Shaping an antibody against ribose 5-phosphate isomerase B

Our site centred on an arginine, set just where a loop ending in two glycines turned into a helix. It belonged to ribose 5-phosphate isomerase B from the Bacteroidota/Chlorobiota group, and the binder was an antibody Fv. All the structures and outcomes here were predicted by a structural model, and none was verified by experiment.

The target sequence was: MIIPIASDHAGYEAKETTKKILESMGFTPVDFGTHSPDSVDYPDFAIQVAAKVNNGEHNQGILICGSGQGMCMTANKYPNVRGALVYNPDVASITRQHNNANILCLPGRELTKEQLETILNSWFKTEFEGGRHERRVNKIQSLTEKKN

The starting antibody was: VH: DVQLQESGPSLVKPSQTLSLTCSVTGDVIKFAERSWIRKFPGNRLEYMGYVNYDGNTEYNPSLKSRISITRDTSKNQYYLDLNSVTTEDTATYYCANGNLKYWGQGTLVTVSA VL: DIVLTQSPATLSVTPGNSVSLSCRASQSVKIYLHWYQQKSHESPRLLIKFASKLESGIPSRFSGSGSGTDFTLSINSVETEDFGMYFCQQSEEDIFTFGGGTKLEIK

A model of the two together, with the target as the first chain:
Amino acid sequence: MIIPIASDHAGYEAKETTKKILESMGFTPVDFGTHSPDSVDYPDFAIQVAAKVNNGEHNQGILICGSGQGMCMTANKYPNVRGALVYNPDVASITRQHNNANILCLPGRELTKEQLETILNSWFKTEFEGGRHERRVNKIQSLTEKKN
Amino acid sequence: DVQLQESGPSLVKPSQTLSLTCSVTGDVIKFAERSWIRKFPGNRLEYMGYVNYDGNTEYNPSLKSRISITRDTSKNQYYLDLNSVTTEDTATYYCANGNLKYWGQGTLVTVSA
Amino acid sequence: DIVLTQSPATLSVTPGNSVSLSCRASQSVKIYLHWYQQKSHESPRLLIKFASKLESGIPSRFSGSGSGTDFTLSINSVETEDFGMYFCQQSEEDIFTFGGGTKLEIK
């Protein structure tokens, strides 16, 4: 599975580590930047991943910044994106199972390599449960959709 | 690696409260949905309800006035209380995770005078 | 409540033969129907999720099909370890319901 991934400068090191972990899990990361630790603006990189998940080109994506907050906020402006800020593997499982989250947002300055490994394993092994959760997830878009 | 185990009395008198504990190992209940199911004599299964990771509950309407599902995340346990039991509540009681992949062994509870 | 009706109630089969078990829902459950096996003195074991998806560790002789209201569990070349009870379960609604079960027994 191809996984679009991006970060700002604060998430750069975690993104490079995450790409290696994804490859070891049998995934193919595609890196949309940033490509150095030089200071950048996180929305410029968030949109590279979020637009592709939003239009269905890729099923899931990963966004990393310092706290993960800005990436998550930016991605969630896209109607078909369900970005989740994840700090631990239990939250990774819940948001996949119940929220059908499709963009994993990570706090790059807060996580060790070992924590990244456990989060990524939980995220990718966990399936959306559907049923009652599908009804609730569909309300995210139906209740926030513009009616102009 | 995930294990669930029911515990509690095997015999309860009519009109009393049936109280059961589910102990969970290999998983943290704080971030999970947890369910109770019972199997009557004659192999009929009934989903009783759940407690969610945020503490909210949803109960089978047939039990709504009598059932309470609670949890103690510090002990990694969750509980079933069924009030005002009758002989019709005699069943094997199971605890299970939210998607019903992992089940406890089940505990037979008999309601009789 | 969504009522799940399983048929037949009992199915006798010689090992090596193939069988199909039916589950019918009183209203559409889309693909949110799951199949369980329960042997004597054991807990239910998930076999098939989302109508047709084989659970990890379950032999490939098990398969599921259907959507909406009509669902089938198929067992190709039944083995002696397959005898026991089979239940369907819907997760379309907040409160799950189960079918009445089909007993698979040796002929």

I will prefix heavy-chain residues with H: and light-chain residues with L:, leave target residues bare, and number each chain sequentially. Our arginine was Arg132. The acidic loop carrying Glu127 and Glu129 led into it, Glu134, Arg135 and Arg136 followed, and a neighbouring helix presented Asp90, Val91, Ile94, Gln97 and His98. Each variant was compared with the parent sequence, meaning the best design up to that point.

The first variant combined H:Phe31Leu, L:Glu92Asp and L:Phe96Tyr, and showed a predicted loss in affinity. In the parent sequence, H:Phe31 rested against Asp90 and Val91, L:Glu92 made a backbone hydrogen bond with Arg132, and L:Phe96 lay against that arginine. The variant could not be placed reliably, so no single substitution could be blamed, and none was kept.

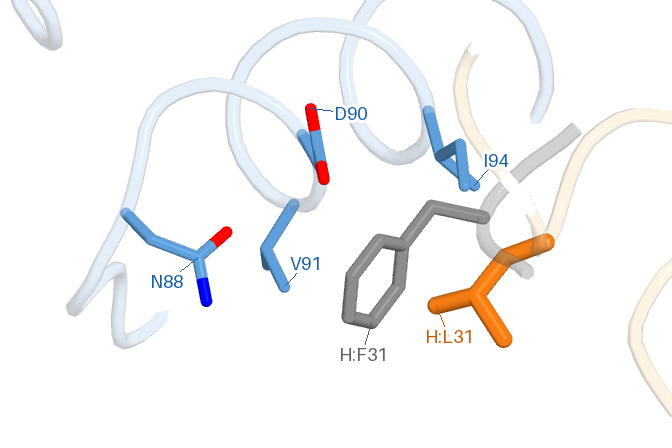
H:Phe31Leu near Asp90, Val91 and Ile94, with the old side chain gray, the new one orange and target residues blue. The close-ups each come from a single predicted structure, whose polar contacts are dashed; the text follows the consensus of the predictions, so the two can differ.

With H:Ile29Asn, H:Gly98Asp and L:Ile31Lys, the binder was expected to bind more tightly. In CDR-H1, the isoleucine had made no lasting contact, whereas asparagine hydrogen-bonded to the Asp90 backbone and touched Ile94. In CDR-H3, a glycine that had only grazed Arg132 became an aspartate bonded to His98. L:Lys31 found no stable partner. The new polar bonds plausibly explained the gain, and all three substitutions went forward.

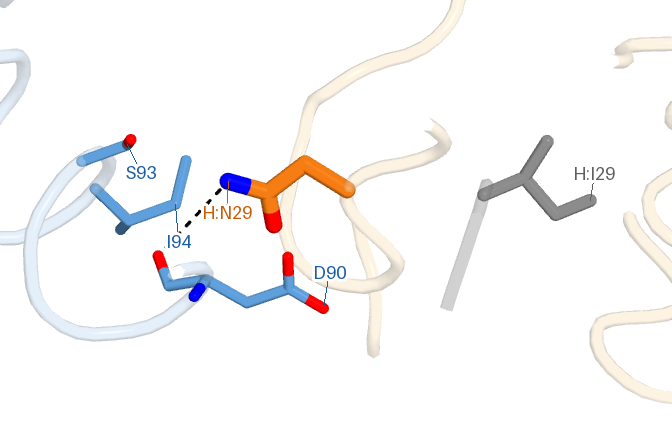
H:Ile29Asn beside Asp90, Ser93 and Ile94, with the old binder laid onto the new pose.

With H:Asn29Ser, H:Tyr50Asn and L:Ser91Thr in place, the model had the binder underperforming the parent sequence. The shorter serine lost the bond to Asp90, and H:Asn50 gave up the tyrosine's contact with Arg132. L:Thr91 gained a backbone bond to that arginine, apparently too little to compensate. The parent sequence stood.

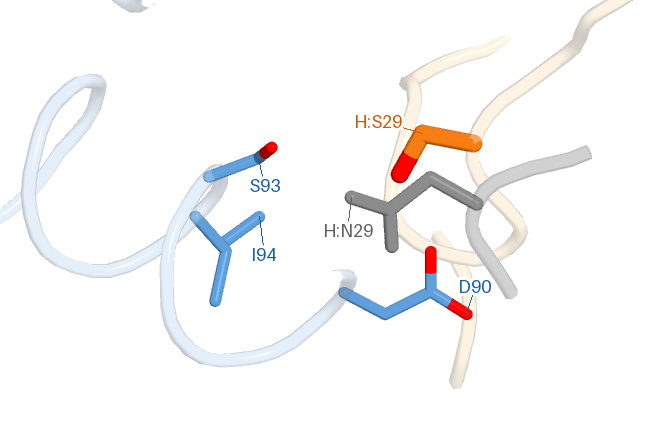
H:Asn29Ser with Asp90, Ser93 and Ile94.

Given H:Ala32Pro and L:Asp94Ser, the binder was predicted to hold the target about as tightly as before. Proline reached His98, and serine traded the aspartate's salt bridges with Arg135 and Arg136 for hydrogen bonds to Arg132 and Arg135. H:Glu58 took over those salt bridges, while H:Asn29 lost its grip. Gains and losses seemed to cancel, and neither substitution was retained.

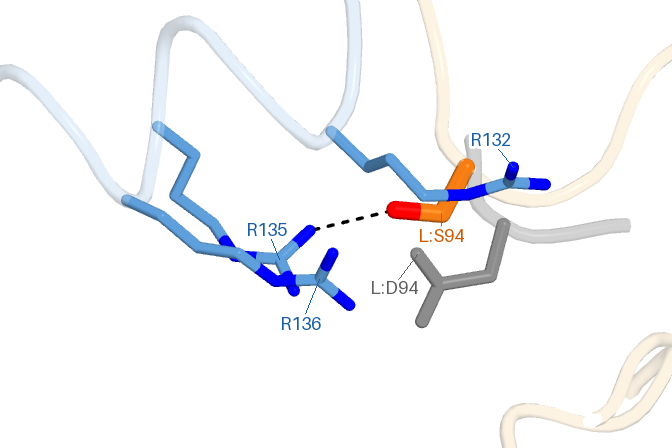
L:Asp94Ser among Arg132, Arg135 and Arg136.

Modelled in complex, the variant carrying H:Asn56Asp, H:Asn99His and L:Phe96Pro was seemingly a stronger binder. H:Asn99 had hydrogen-bonded to Glu129. Histidine still lay against Glu129, but also touched His133 and bonded to His98, suggesting that its ring could span the two halves of the site. Neither H:Asp56 nor L:Pro96 held the target, although H:Lys30 gained a bond to Asp90, H:Tyr50 a bond to Arg132, and L:Lys49 a salt bridge to Glu129. This became the parent sequence.

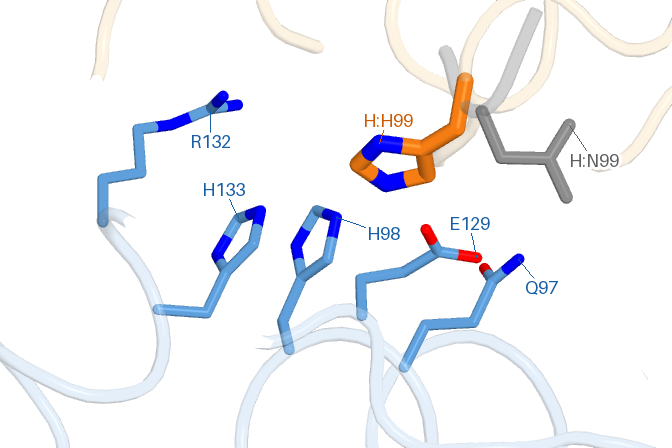
H:Asn99His amid His98, Glu129 and His133.

For H:Glu58His with L:Lys31His, the prediction was weakened binding. By now H:Glu58 was paired with Arg136 and L:Lys31 with Glu127, and neither histidine kept a contact. Histidine is mostly uncharged at neutral pH, so the lost salt bridges were the likely cost. Both substitutions were dropped.

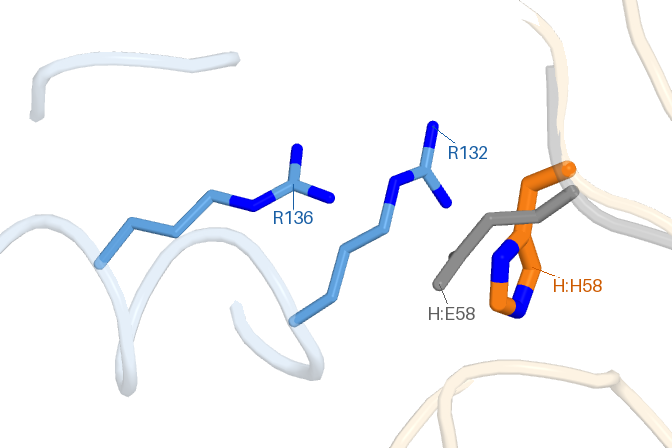
H:Glu58His near Arg132 and Arg136.

The variant with L:Phe50Ser and L:Glu92Ile showed essentially no change in computed affinity. Serine surrendered the ring's contacts with Glu127 and Glu129. Isoleucine only brushed Gly131, Arg132 and Arg135, but removed a negative charge that had sat close to Glu134. Relief of that repulsion may have offset the lost packing, and the parent sequence stayed.

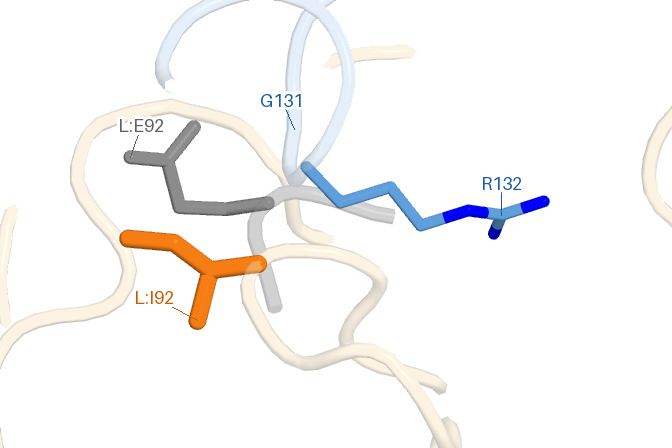
L:Glu92Ile beside Gly131 and Arg132.

With H:Phe31Lys and L:Phe50Val, the binder was expected to bind far less tightly. H:Phe31 had covered Asp90, Val91 and Ile94, and L:Phe50 had leaned on the acidic loop. The model found no convincing arrangement for the variant, which was discarded. Because L:Phe50 had just been replaced without net harm, I would suspect the charged lysine facing Val91 and Ile94, though this pair could not prove it.

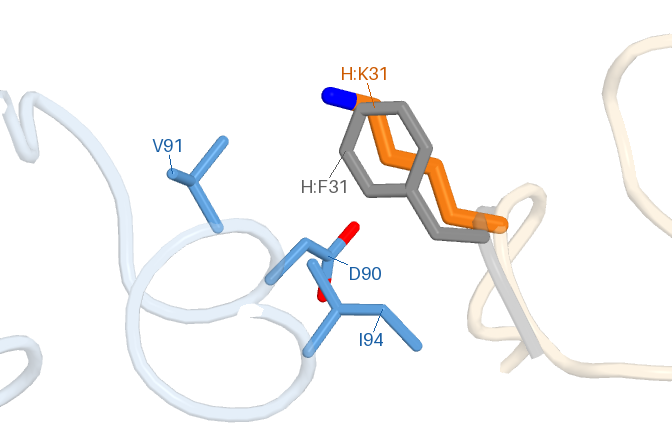
H:Phe31Lys near Asp90, Val91 and Ile94, with the variant laid onto the earlier design's pose.

With H:Phe31Gly and L:Tyr32Leu in place, the binder fell far short of the parent sequence in the model. Glycine left no side chain to cover Val91 and Ile94, and leucine replaced a flat ring that had lain along Glu129 and Gly130. Losing both surfaces may have been too much, but the complex was too uncertain to tell. Neither was kept.

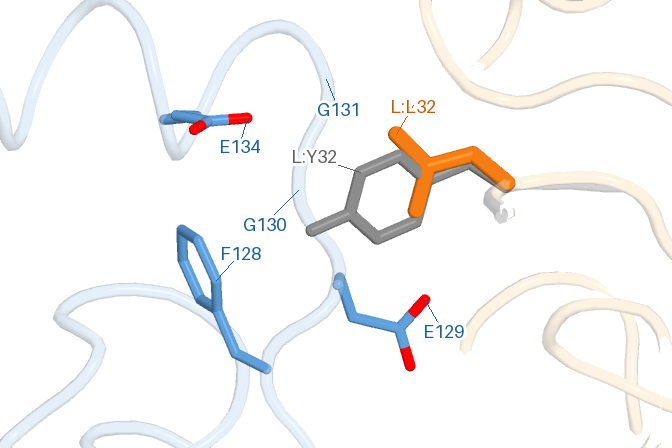
L:Tyr32Leu near Glu129, Gly130 and Glu134, with the variant laid onto the earlier design's pose.

Given H:Phe31Leu and H:Arg34Lys, the binder was predicted to grip the target more tightly. Leucine kept the phenylalanine's contacts with Asp90, Val91 and Ile94, position H:34 stayed off the target, and L:Tyr32 gained a hydrogen bond to Glu134. The contacts did not reveal which substitution helped. Leucine had also been in our first variant, so that loss probably reflected its companions or its background. Both substitutions were carried forward.

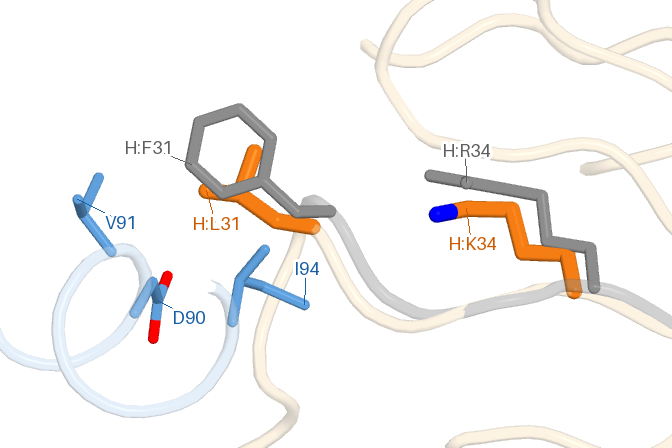
H:Phe31Leu and H:Arg34Lys, shown with Asp90, Val91 and Ile94.

The variant with H:Asp98Glu and L:Ser91His was modelled as a much weaker binder. H:Asp98 had by then shifted its hydrogen bond to Gln97, while L:Ser91 sat just within reach of Glu129, Gly131 and Arg132. Both replacements were larger, so crowding was a reasonable guess, but there was no trustworthy complex to check. The parent sequence remained.

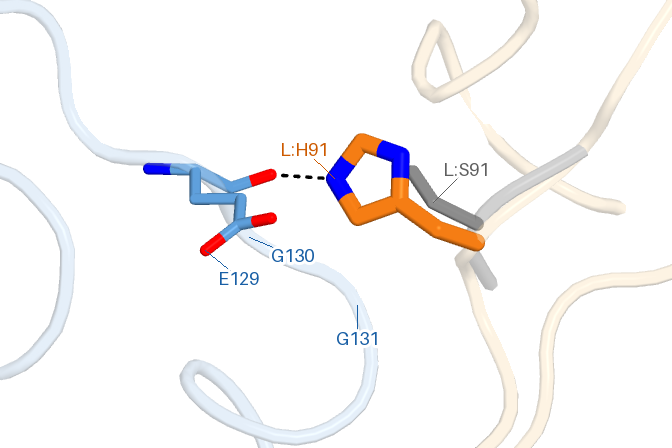
L:Ser91His beside Glu129, Gly130 and Gly131.

For H:Tyr50Leu with H:His99Asn, predicted binding was weakened. The tyrosine had both lain against Arg132 and hydrogen-bonded to it, whereas leucine, with neither ring nor hydroxyl, scarcely reached it. Asparagine kept the histidine's contact with Glu129, so the clearer loss was at H:50, though the two were not separated. Both were set aside.

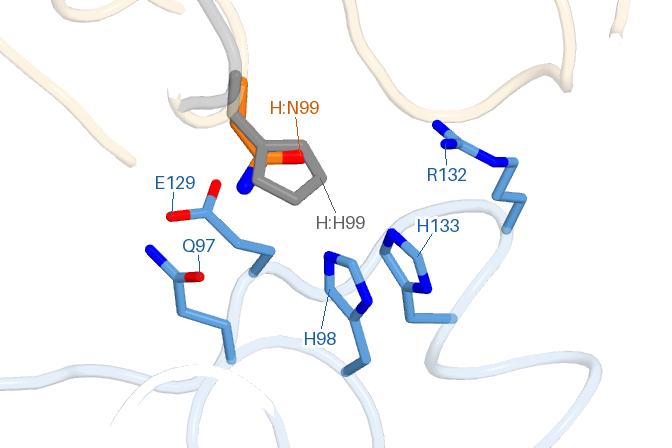
H:His99Asn with His98, Glu129 and His133.

The combination of H:Ala32Ser, H:Asp98Asn and L:Tyr32Phe brought a large predicted loss in affinity. Serine grazed Ile94 as alanine had, and asparagine still bonded to Gln97. Phenylalanine stayed along Glu129 and Gly130 but, lacking the hydroxyl, lost Glu134. That bond and the removed charge at H:98 were candidate causes, although such modest contact changes hardly explained the size of the drop. Nothing was carried forward.

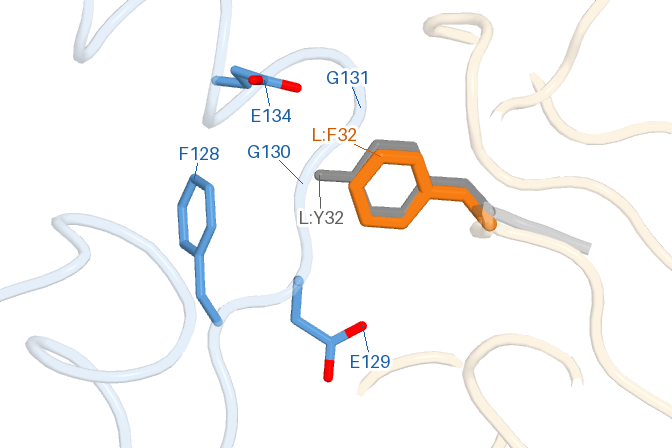
L:Tyr32Phe along Glu129, Gly130 and Glu134.

With H:Lys30Tyr and L:Asp94Ser, the binder was expected to bind less tightly. Tyrosine touched Asp90 without the backbone hydrogen bond that lysine had made. Serine rested against Arg132 but gave up the salt bridge to Arg135, and L:Tyr32 lost its bond to Glu134. This serine had been tolerated earlier, when H:Glu58 took over Arg135, so its cost may have depended on its neighbours. The parent sequence was unchanged.

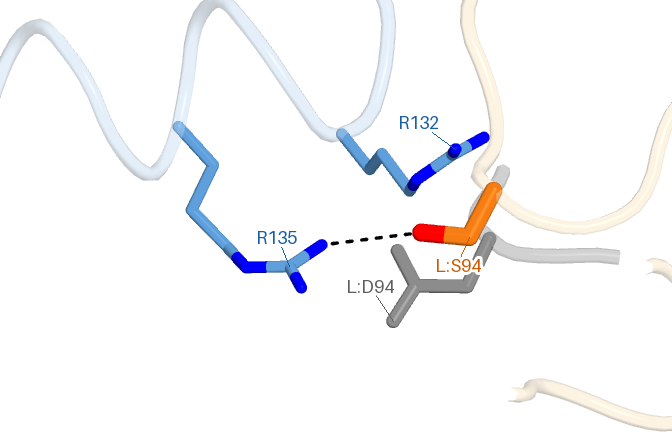
L:Asp94Ser near Arg132 and Arg135.

With H:Asn52Glu and L:Leu33Val in place, the binder was predicted to outbind the parent sequence. In CDR-H2, asparagine had only skimmed His98 and Arg132, while the longer, negative glutamate formed a salt bridge with that arginine. Position L:33 made no lasting contact before or after, making the bridge the likelier explanation. Both substitutions entered the parent sequence.

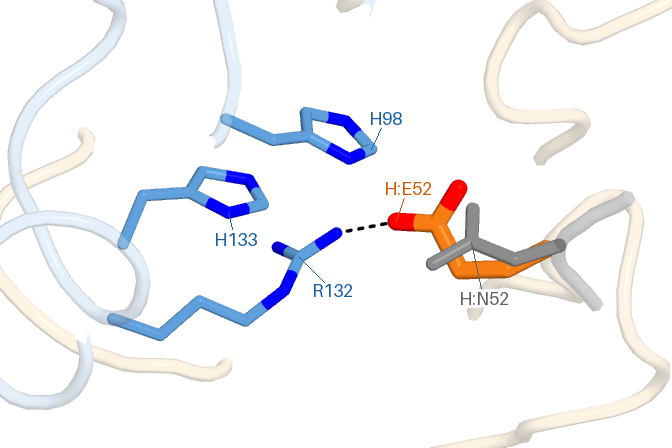
H:Asn52Glu with His98, Arg132 and His133.

Given H:Leu31Phe, H:Asp56Tyr and H:His99Asn, the binder was predicted to hold the target far less tightly. Phenylalanine covered the same residues as leucine, and tyrosine, like the aspartate, hardly reached Arg136, although it removed a charge suited to that basic helix. Asparagine kept Glu129 but lost His98 and His133, the clearest visible damage. The variant was dropped.

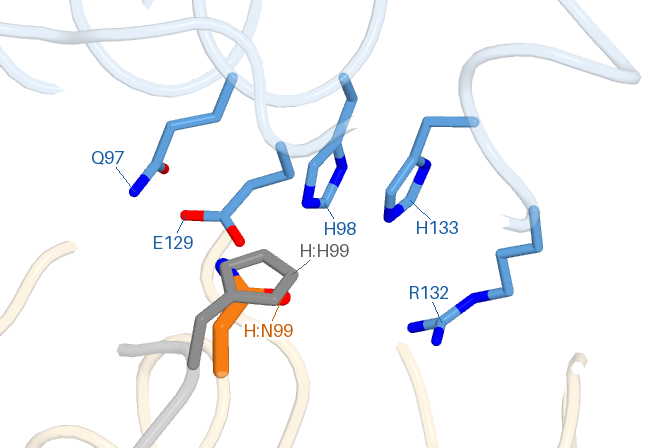
H:His99Asn among His98, Glu129 and His133.

The best design overall was therefore the one that had acquired H:Asn52Glu and L:Leu33Val. It also carried H:Ile29Asn, H:Phe31Leu, H:Arg34Lys, H:Asn56Asp, H:Gly98Asp, H:Asn99His, L:Ile31Lys and L:Phe96Pro. It was predicted to bind far better than the starting antibody, with moderate confidence in the modelled interface.

Its sequence was: VH: DVQLQESGPSLVKPSQTLSLTCSVTGDVNKLAEKSWIRKFPGNRLEYMGYVEYDGDTEYNPSLKSRISITRDTSKNQYYLDLNSVTTEDTATYYCANDHLKYWGQGTLVTVSA VL: DIVLTQSPATLSVTPGNSVSLSCRASQSVKKYVHWYQQKSHESPRLLIKFASKLESGIPSRFSGSGSGTDFTLSINSVETEDFGMYFCQQSEEDIPTFGGGTKLEIK

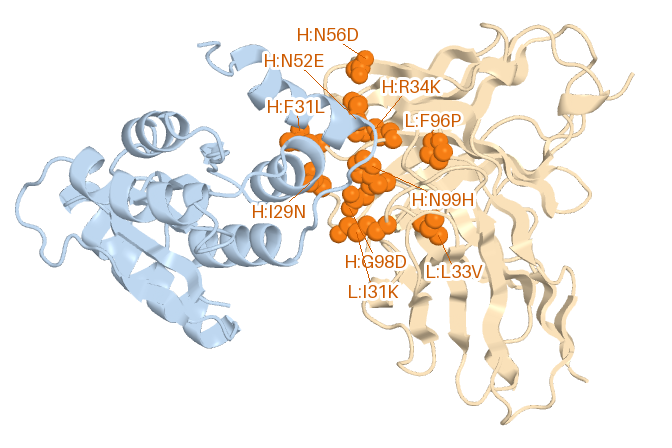
The whole final complex, with the target pale blue, the binder pale orange and side chains that differ from the start as orange spheres.

So what did this target want? Remembering that substitutions always came in groups, the predictions favored surrounding Arg132 with acids at H:33 and H:52 and a tyrosine at H:50. On the neighbouring helix, they favored a hydrophobic residue at H:31 over Val91 and Ile94, with leucine in the best design, and hydrogen bonds to Asp90 from H:Asn29 and the H:Lys30 backbone. Between these regions, they favored aspartate at H:98 for Gln97 and histidine at H:99 to link His98, Glu129 and His133.

For the light chain, the favored design laid L:Tyr32 along the glycine loop with its hydroxyl on Glu134. It matched lysines at L:30, L:49 and L:53 to Glu134, Glu129 and Glu127, and L:Asp94 to Arg135. The predictions argued against lysine or glycine at H:31, losing the tyrosines at H:50 or L:32, returning H:99 to asparagine, enlarging H:98 and L:91 together, and giving up salt bridges with nothing to replace them.